Nanobody variants against the UPF0225 protein EKL30_08970

The starting design was a 115-residue nanobody (VHH), modelled against strands and loops of the UPF0225 protein EKL30_08970 from Pseudomonadota. Every structure and outcome described here was computed rather than measured.

Target sequence: MQTKQDLNTCPCGGMIAGSSYAACCRPFIEGLQPAPSAEHLMRSRYTAYVMADVAYVRATWHPSTRPTDLVLESPGAPHAIRWLGLTVHSHTQLTDTQAQVMFTAKYREAGRAHRIKEHSRFVLESGQWFYVDGDVDFNQP

Starting design: QLQLVESGGGLVQAGGSMRLSCAASRNLDNIIMGWHRQAPGKQRELVAKWSGGSTDYADSVKGRFTISRDNTKNTVYLQMNSLKVEDTAVYYCAALDVRLFVRNWGQGTQVTVSS

Modelled complex:
Amino acid sequence: MQTKQDLNTCPCGGMIAGSSYAACCRPFIEGLQPAPSAEHLMRSRYTAYVMADVAYVRATWHPSTRPTDLVLESPGAPHAIRWLGLTVHSHTQLTDTQAQVMFTAKYREAGRAHRIKEHSRFVLESGQWFYVDGDVDFNQP
Amino acid sequence: QLQLVESGGGLVQAGGSMRLSCAASRNLDNIIMGWHRQAPGKQRELVAKWSGGSTDYADSVKGRFTISRDNTKNTVYLQMNSLKVEDTAVYYCAALDVRLFVRNWGQGTQVTVSS
Repeated sequence: MQTKQDLNTCPCGGMIAGSSYAACCRPFIEGLQPAPSAEHLMRSRYTAYVMADVAYVRATWHPSTRPTDLVLESPGAPHAIRWLGLTVHSHTQLTDTQAQVMFTAKYREAGRAHRIKEHSRFVLESGQWFYVDGDVDFNQP
Repeated sequence: QLQLVESGGGLVQAGGSMRLSCAASRNLDNIIMGWHRQAPGKQRELVAKWSGGSTDYADSVKGRFTISRDNTKNTVYLQMNSLKVEDTAVYYCAALDVRLFVRNWGQGTQVTVSS
């Protein structure tokens, strides 16, 4: 029997709009297969943030830039940030092993909606995509 | 993990002024800073936000409160003027690290406004 989470629309919005979590990010987050592109990885990392899956966020972070003490708030914790959605603006494959993704993540805090826009950089090593770093703009209404 | 320490709270008479400080354990580049408050029996609410040089305020404090930042001290301030009894609350400093998407809270400081 599929869980209710498996039938829900994926938090990332889906590579194909409206795709379920089970059909979108779950295979990557649960380690069933590697993300096949930088965009798949970026969407799965967003979903992992929504789920507070620290292990997946760390495992998909390139070792050269990985934070040493990453802690995420539980989704149900009092006063926790509530992620509202993801919009991917572009995905650029620079070389066979380097890509960039530009996106906006929306969140709610204390009854107000906010936006973070990032131009993220990704590398492919040993058949796995990794997040490296990005240029973040968080002063947008 | 980013640590935040608030100071400057206490007792003040209505009409008075007070400045709160929030010292961060590292520089504030790529950090969204905010002040929240929670009055007894009420939900915590955003009071003021500093985001990449821009500021935003709750309607209830606009024109009376000012958020500012001292980049050399990794410190954010909340200047509170024309204080009212309804401003009485525990004030919390909050930070969102936008590179990590991680939020941290300070321990809170009590502000009590007497009539």

Residues are numbered sequentially along each chain, without an antibody scheme. In the binder's CDR3, Leu96, Val98, Leu100 and Phe101 lay on a largely hydrophobic surface that included target Tyr49, Trp61, Ile81, Trp83 and Ile116, while binder Arg103 formed a salt bridge with target Glu109. CDR2 made polar contacts around target Arg112, His114 and Asn139, CDR1 met target Phe138, and the framework rested against target His79 and Glu109. In each round, a script made one or more swaps in the working design, meaning the best binder so far.

Round 1 swapped phenylalanine 101 to isoleucine, and the calculation disfavored it. The CDR3 ring had sat among target Tyr49, Trp83, Phe103 and Ile116, whereas the variant could not be placed reliably on the target. Isoleucine is also hydrophobic, so this aromatic pocket probably needed the reach and flat shape of a ring as well.

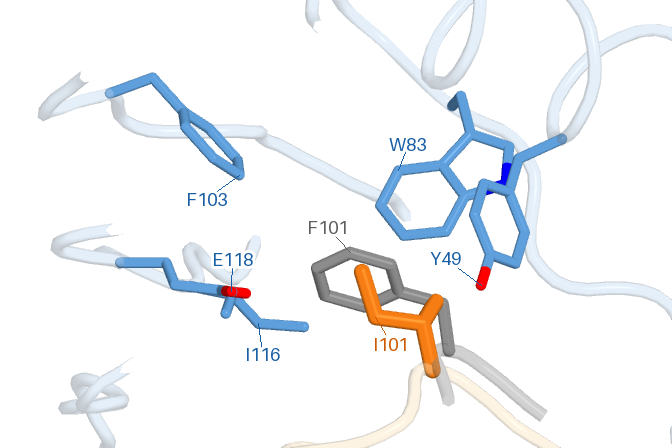
Phenylalanine 101 to isoleucine near target Tyr49, Trp83, Phe103 and Ile116, with the old side chain gray, the new one orange and target residues blue. Here and below, any dashes link polar atoms that lie close in one sampled model; the discussion ignores those that don't recur across predictions.

In round 2, asparagine 30 to tyrosine made little difference to the calculation and was not kept. This CDR1 asparagine had only brushed target Phe138, and tyrosine did no more than graze Val136 and Phe138. The added ring apparently found little to rest on.

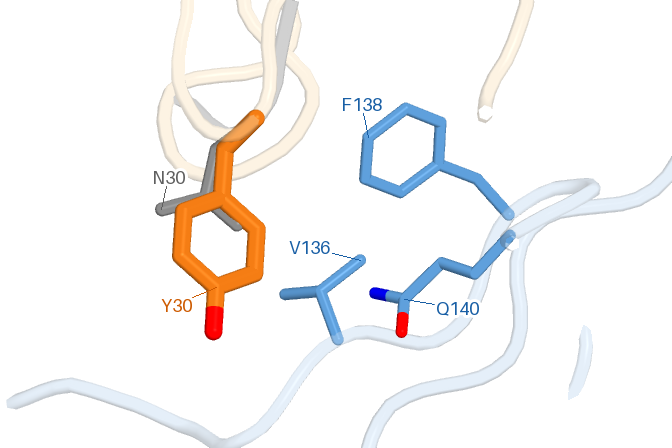
Asparagine 30 to tyrosine, with target Val136, Phe138 and Gln140.

Round 3 combined isoleucine 31 to methionine in CDR1 with serine 51 to tryptophan in CDR2. The pair was disfavored. Binder Ile31 had been at the fringe of target Phe138, and Ser51 had hydrogen-bonded to that residue's backbone. The variant had no dependable pose. Tryptophan may have been too bulky for the serine's place, although the two swaps were not tested separately.

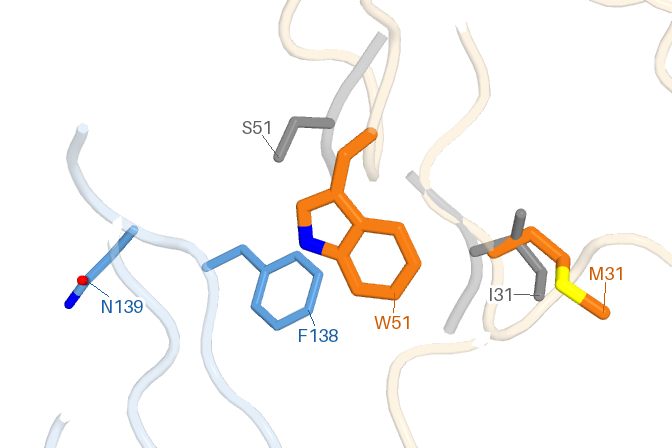
Serine 51 to tryptophan and isoleucine 31 to methionine, with target Phe138 and Asn139.

Round 4 made two CDR3 swaps, leucine 96 to phenylalanine and valine 102 to alanine. The calculation strongly favored them, and both entered the working design. Leu96 had packed against target Ile81 and Tyr107; phenylalanine kept those partners and also reached Trp83 and Ile116. Binder position 102 only skimmed target Leu70, Val71 and Leu72 with either side chain.

Elsewhere, binder Leu46 gained contact with target Arg112, binder Phe101 reached target Ala105, and binder Arg99 hydrogen-bonded to the backbone of target Gly134, while binder Trp105 lost its packing on target His79. Fuller filling of the hydrophobic surface by the new ring is a plausible explanation, but the alanine may have contributed.

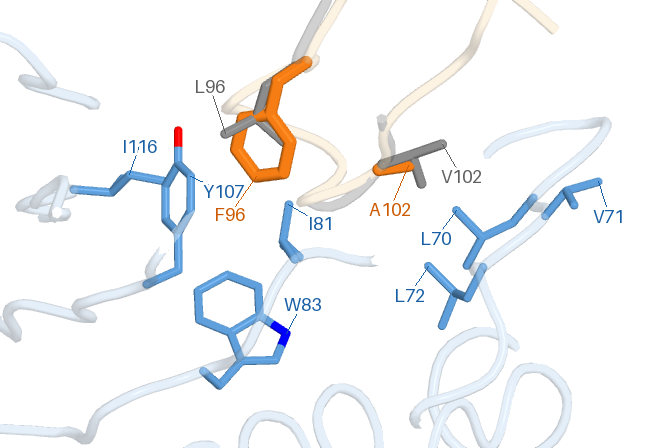
Leucine 96 to phenylalanine and valine 102 to alanine, with target Leu70, Val71, Leu72, Ile81, Trp83, Tyr107 and Ile116.

Phenylalanine 96 to tyrosine and phenylalanine 101 to methionine, paired in round 5, were strongly disfavored. The two rings had shared target Trp83 and Ile116, and the variant gave no trustworthy placement. Tyrosine brings a hydroxyl that is costly to bury without a partner, and methionine replaces a rigid ring with a flexible chain. Either could have disturbed the packing.

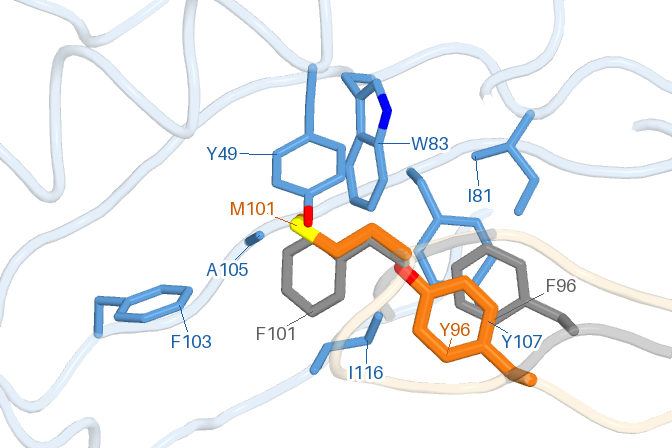
Phenylalanine 101 to methionine and phenylalanine 96 to tyrosine, with target Tyr49, Ile81, Trp83, Phe103, Tyr107 and Ile116.

Round 6 changed arginine 99 to histidine in CDR3, a swap the calculation disfavored. Arginine had hydrogen-bonded to the backbone of target Gly134, while histidine made only glancing contact with target Trp61, Tyr131, Gly134 and Val136. The shorter side chain probably could not reach far enough to keep the bond.

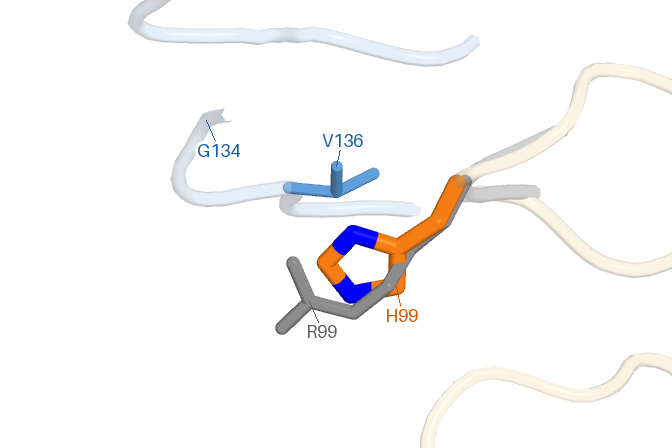
Arginine 99 to histidine, with target Gly134 and Val136.

In round 7, leucine 100 to serine was heavily disfavored. This CDR3 position kept its backbone hydrogen bond to target Tyr49 and its contact with Trp61, but no longer covered Pro67. Binder Phe101 also lost target Phe103, binder Leu46 lost target Arg112, and the bond from binder Arg99 to target Gly134 disappeared, although binder Trp105 regained target His79. Leucine's nonpolar bulk seemed to help seat the whole loop in a way that a small polar side chain could not.

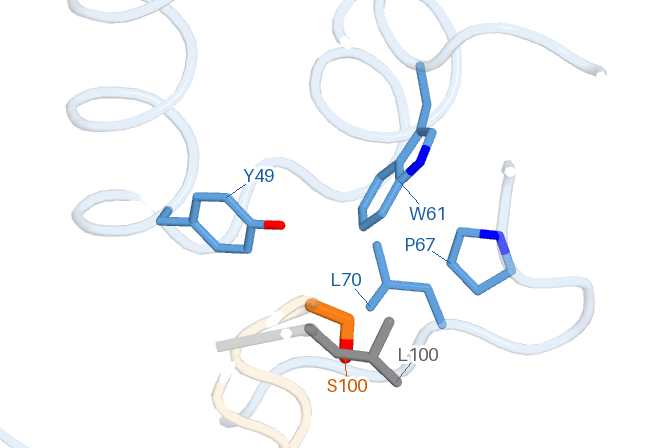
Leucine 100 to serine, with target Tyr49, Trp61, Pro67 and Leu70.

Round 8 swapped arginine 103 to serine, which the calculation strongly disfavored. The CDR3 arginine had formed salt bridges with target Glu73 and Glu109 and a hydrogen bond to the backbone of His79. Serine has neither the charge nor the length to span those groups, which may be why the variant's position on the target was uncertain.

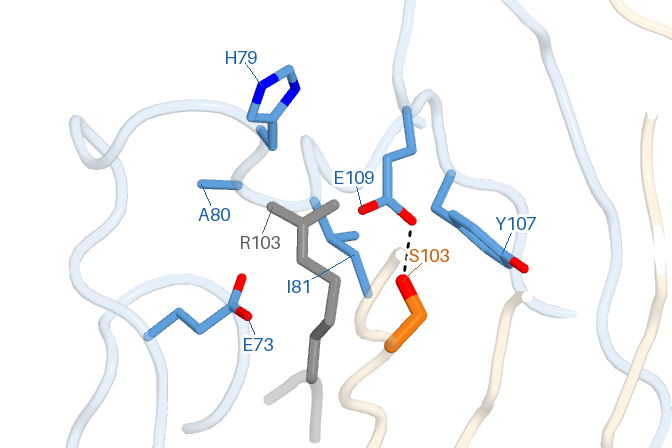
Arginine 103 to serine, with target Glu73, His79, Ile81 and Glu109.

Isoleucine 31 to leucine, in round 9, was favored and carried forward. Isoleucine had made no consistent target contact in the working design, and leucine only just reached target Phe138. So small a difference in contacts does not explain the gain.

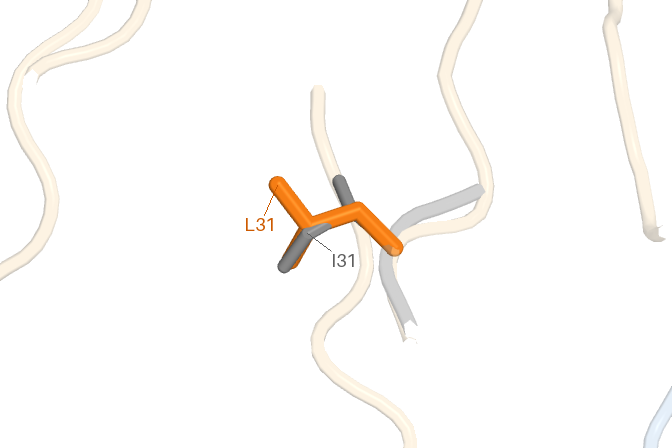
Isoleucine 31 to leucine, with no target residue close enough to be drawn.

Round 10 changed leucine 31 to asparagine. The calculation disfavored this, so leucine stayed. Both side chains lay at the edge of target Phe138, but binder Asp56 lost its packing against target Arg112. The effect may have been indirect, through the shape of CDR1, since the local contacts offered no reason for it.

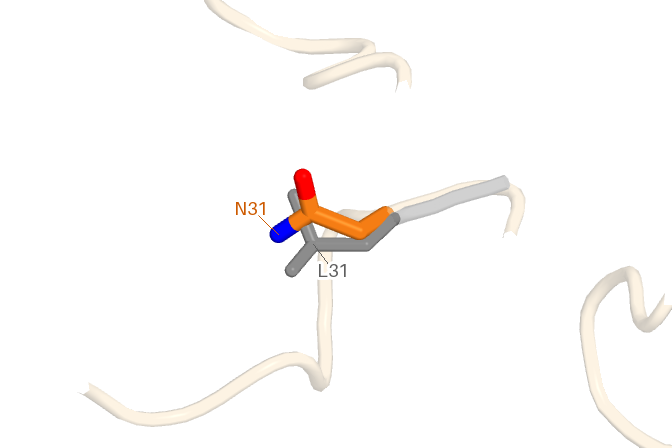
Leucine 31 to asparagine, with no target residue near enough to show.

Round 11 paired aspartate 56 to tryptophan in CDR2 with valine 98 to aspartate in CDR3, and the result was strongly disfavored. Asp56 had formed a salt bridge with target Arg112, and Val98 had nestled against target Ile116, Val136 and Phe138. No reliable complex emerged. One swap removed a charge pair and the other put a charge on a nonpolar patch, so both were plausible causes.

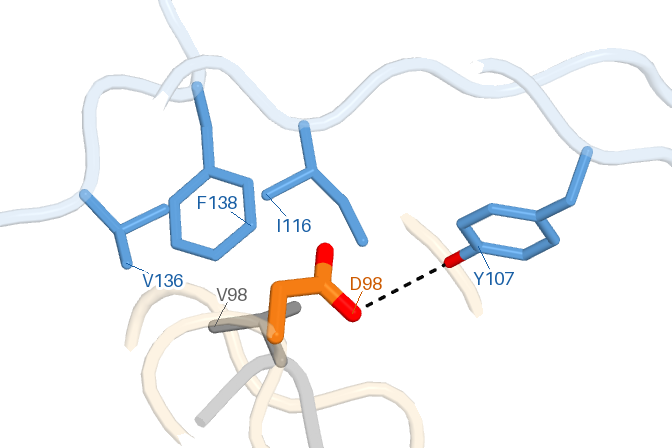
Valine 98 to aspartate, with target Tyr107, Ile116, Val136 and Phe138.

Arginine 103 to glutamine followed in round 12 and was disfavored by a wide margin. Where arginine had linked target Glu73, Glu109 and the His79 backbone, the glutamine variant could not be positioned with any certainty. Glutamine is longer than serine and can donate hydrogen bonds, but it is neutral. Together, the two variants suggested that this acidic site needed a positive charge with arginine's reach.

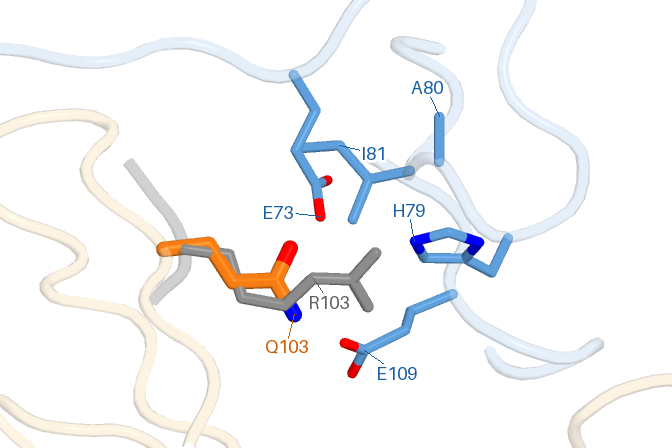
Arginine 103 to glutamine, laid onto the earlier design's pose, with target Glu73, His79, Ile81 and Glu109.

In round 13, the swap was phenylalanine 101 to asparagine, and the calculation strongly disfavored it. The ring had occupied the pocket formed by target Tyr49, Trp83, Phe103, Ala105 and Ile116, and the variant lacked a convincing pose. A small polar amide would probably leave that pocket underfilled, in keeping with the isoleucine result.

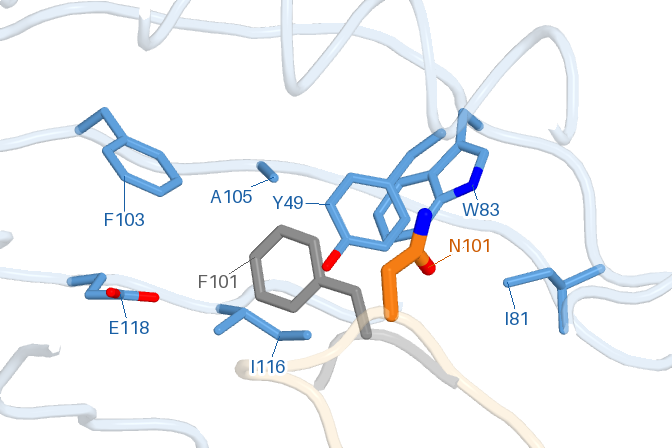
Phenylalanine 101 to asparagine, laid onto the earlier design's pose, with target Tyr49, Trp83, Phe103, Ala105 and Ile116.

Round 14 joined isoleucine 32 to methionine with serine 51 to leucine. The combination was heavily disfavored. Ile32 in CDR1 had rested on target Phe138, with binder Ser51 lightly touching the same residue, and the variant's placement was unreliable. Both larger replacements for Ser51 had now fared poorly, which hinted at limited room, but each had come with a second swap.

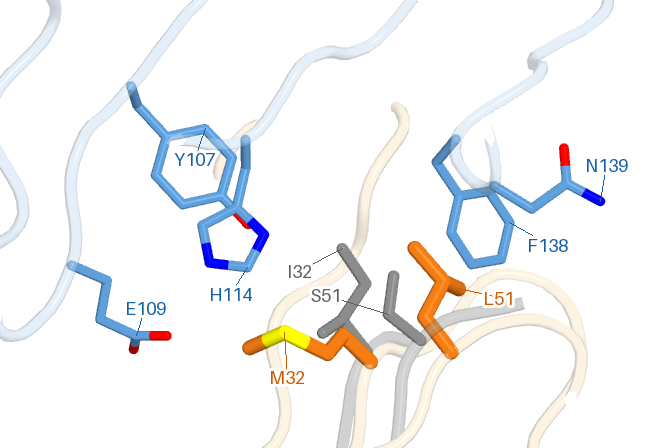
Serine 51 to leucine and isoleucine 32 to methionine, laid onto the earlier design's pose, with target Tyr107, His114, Phe138 and Asn139.

Asparagine 30 to threonine and leucine 31 to proline, in round 15, were strongly disfavored. Threonine packed against target Val136 and Phe138, more than asparagine had done, but proline made no steady target contact. Binder Gln1 lost its packing on target Val71, as did binder Arg103 on target Glu73. Proline restricts the backbone and may have distorted CDR1 enough to outweigh any local gain, though its effect was not isolated.

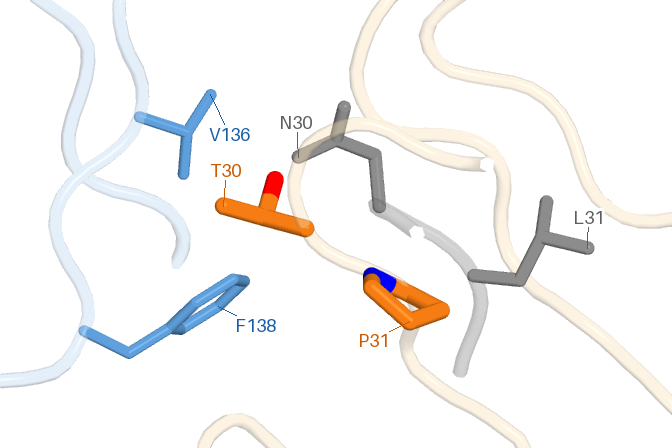
Asparagine 30 to threonine and leucine 31 to proline, with target Val136 and Phe138.

Round 16 swapped tyrosine 57 to aspartate and phenylalanine 96 to leucine, a pair the calculation strongly disfavored. Position 57 in CDR2 lost its backbone hydrogen bond to target Arg112, and binder Leu46 and Asp56 stopped packing on that arginine. Leucine at 96 again reached only target Ile81 and Tyr107, giving up Trp83 and Ile116, and binder Gln1 came off target Val71. This fitted a role for the ring at 96, but the losses around Arg112 could have mattered as much.

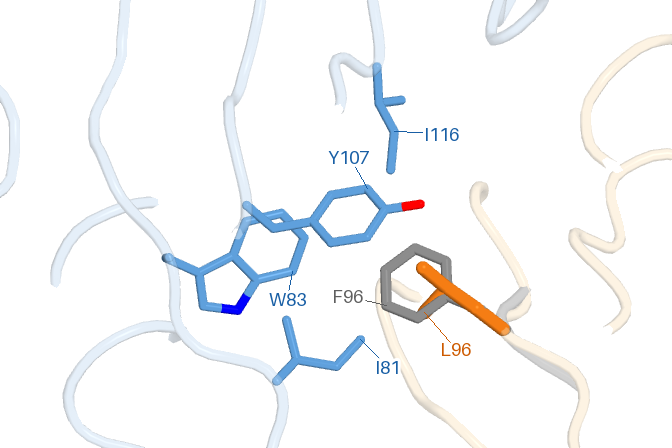
Phenylalanine 96 to leucine, with target Ile81, Trp83, Tyr107 and Ile116.

Round 17 combined asparagine 30 to leucine in CDR1 with glycine 52 to lysine in CDR2. The calculation favored the pair, and both joined the working design. The old residues had only skirted target Phe138 and, for glycine, Asn139. Now Leu30 packed against target Val136 and Lys52 against target Phe138. Binder Gln1 shifted from target Val71 to Asp69, and binder Arg103 lost its packing on target Glu73 while keeping the salt bridge. Leucine and the hydrocarbon stem of lysine both suit nonpolar partners, so either or both may have helped.

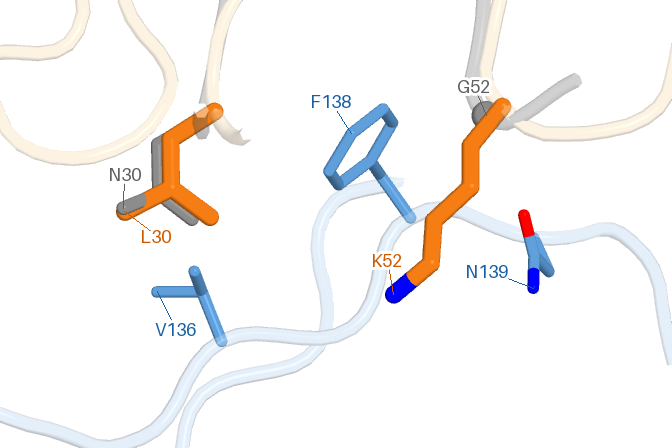
Glycine 52 to lysine and asparagine 30 to leucine, with target Val136, Phe138 and Asn139.

In round 18, lysine 52 to valine was strongly disfavored. Valine made no lasting contact where lysine had lain against target Phe138. Binder His36, Lys49 and Val98 also lost their packing on target Glu109, His114 and Ile116 respectively, while binder Gln43 picked up target Pro78. Since glycine had been tolerated here, short reach alone seemed an unlikely cause. Valine branches close to the backbone and may have strained the CDR2 turn.

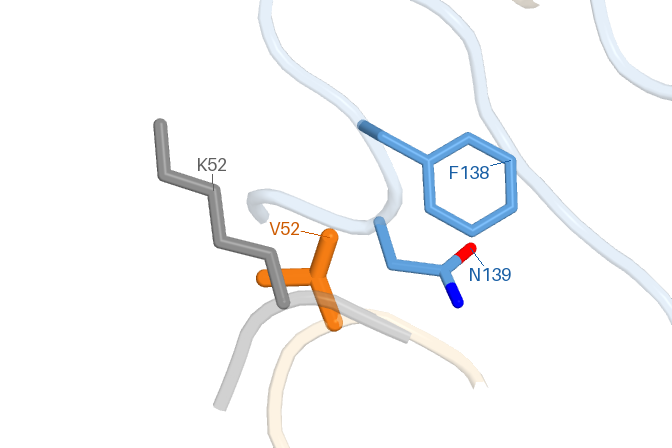
Lysine 52 to valine, with target Phe138 and Asn139.

The best design overall was the one from round 17, which differed from the start in carrying Leu30, Leu31, Lys52, Phe96 and Ala102. The calculation strongly favored it over the starting design, and its interface was predicted with confidence.

Final design: QLQLVESGGGLVQAGGSMRLSCAASRNLDLLIMGWHRQAPGKQRELVAKWSKGSTDYADSVKGRFTISRDNTKNTVYLQMNSLKVEDTAVYYCAAFDVRLFARNWGQGTQVTVSS

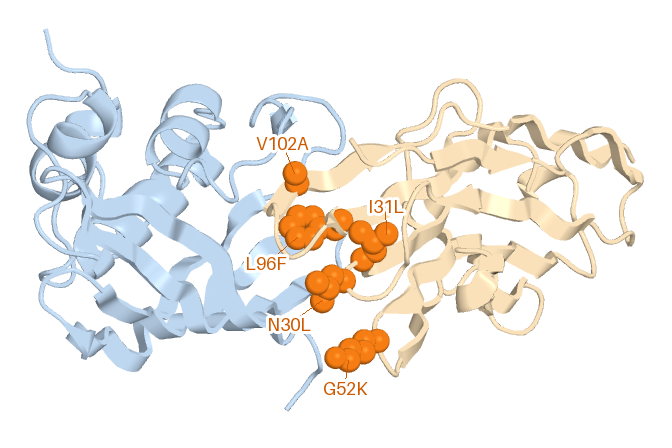
The whole final complex, with the target pale blue, the binder pale orange and the side chains that differ from the start as orange spheres.

Against this target, the predictions favor a hydrophobic CDR3 with a well-placed positive charge. That means phenylalanine at binder positions 96 and 101 around target Trp83 and Ile116, leucine at 100 against target Trp61 and Pro67, and arginine at 103 between target Glu73 and Glu109. They also prefer arginine to histidine at 99, and leucine to isoleucine or asparagine at 31. The support for Phe96 comes from paired swaps, as does the support for binder Asp56 and Tyr57 beside target Arg112, and for binder Leu30, Ile32, Lys52 and Val98 around target Val136 and Phe138. The predictions argue against giving up the ring at 101, a small polar residue at 100, a neutral one at 103 and valine at 52. Less certainly, they also disfavor bulk at 51, proline at 31 and a negative charge at 98.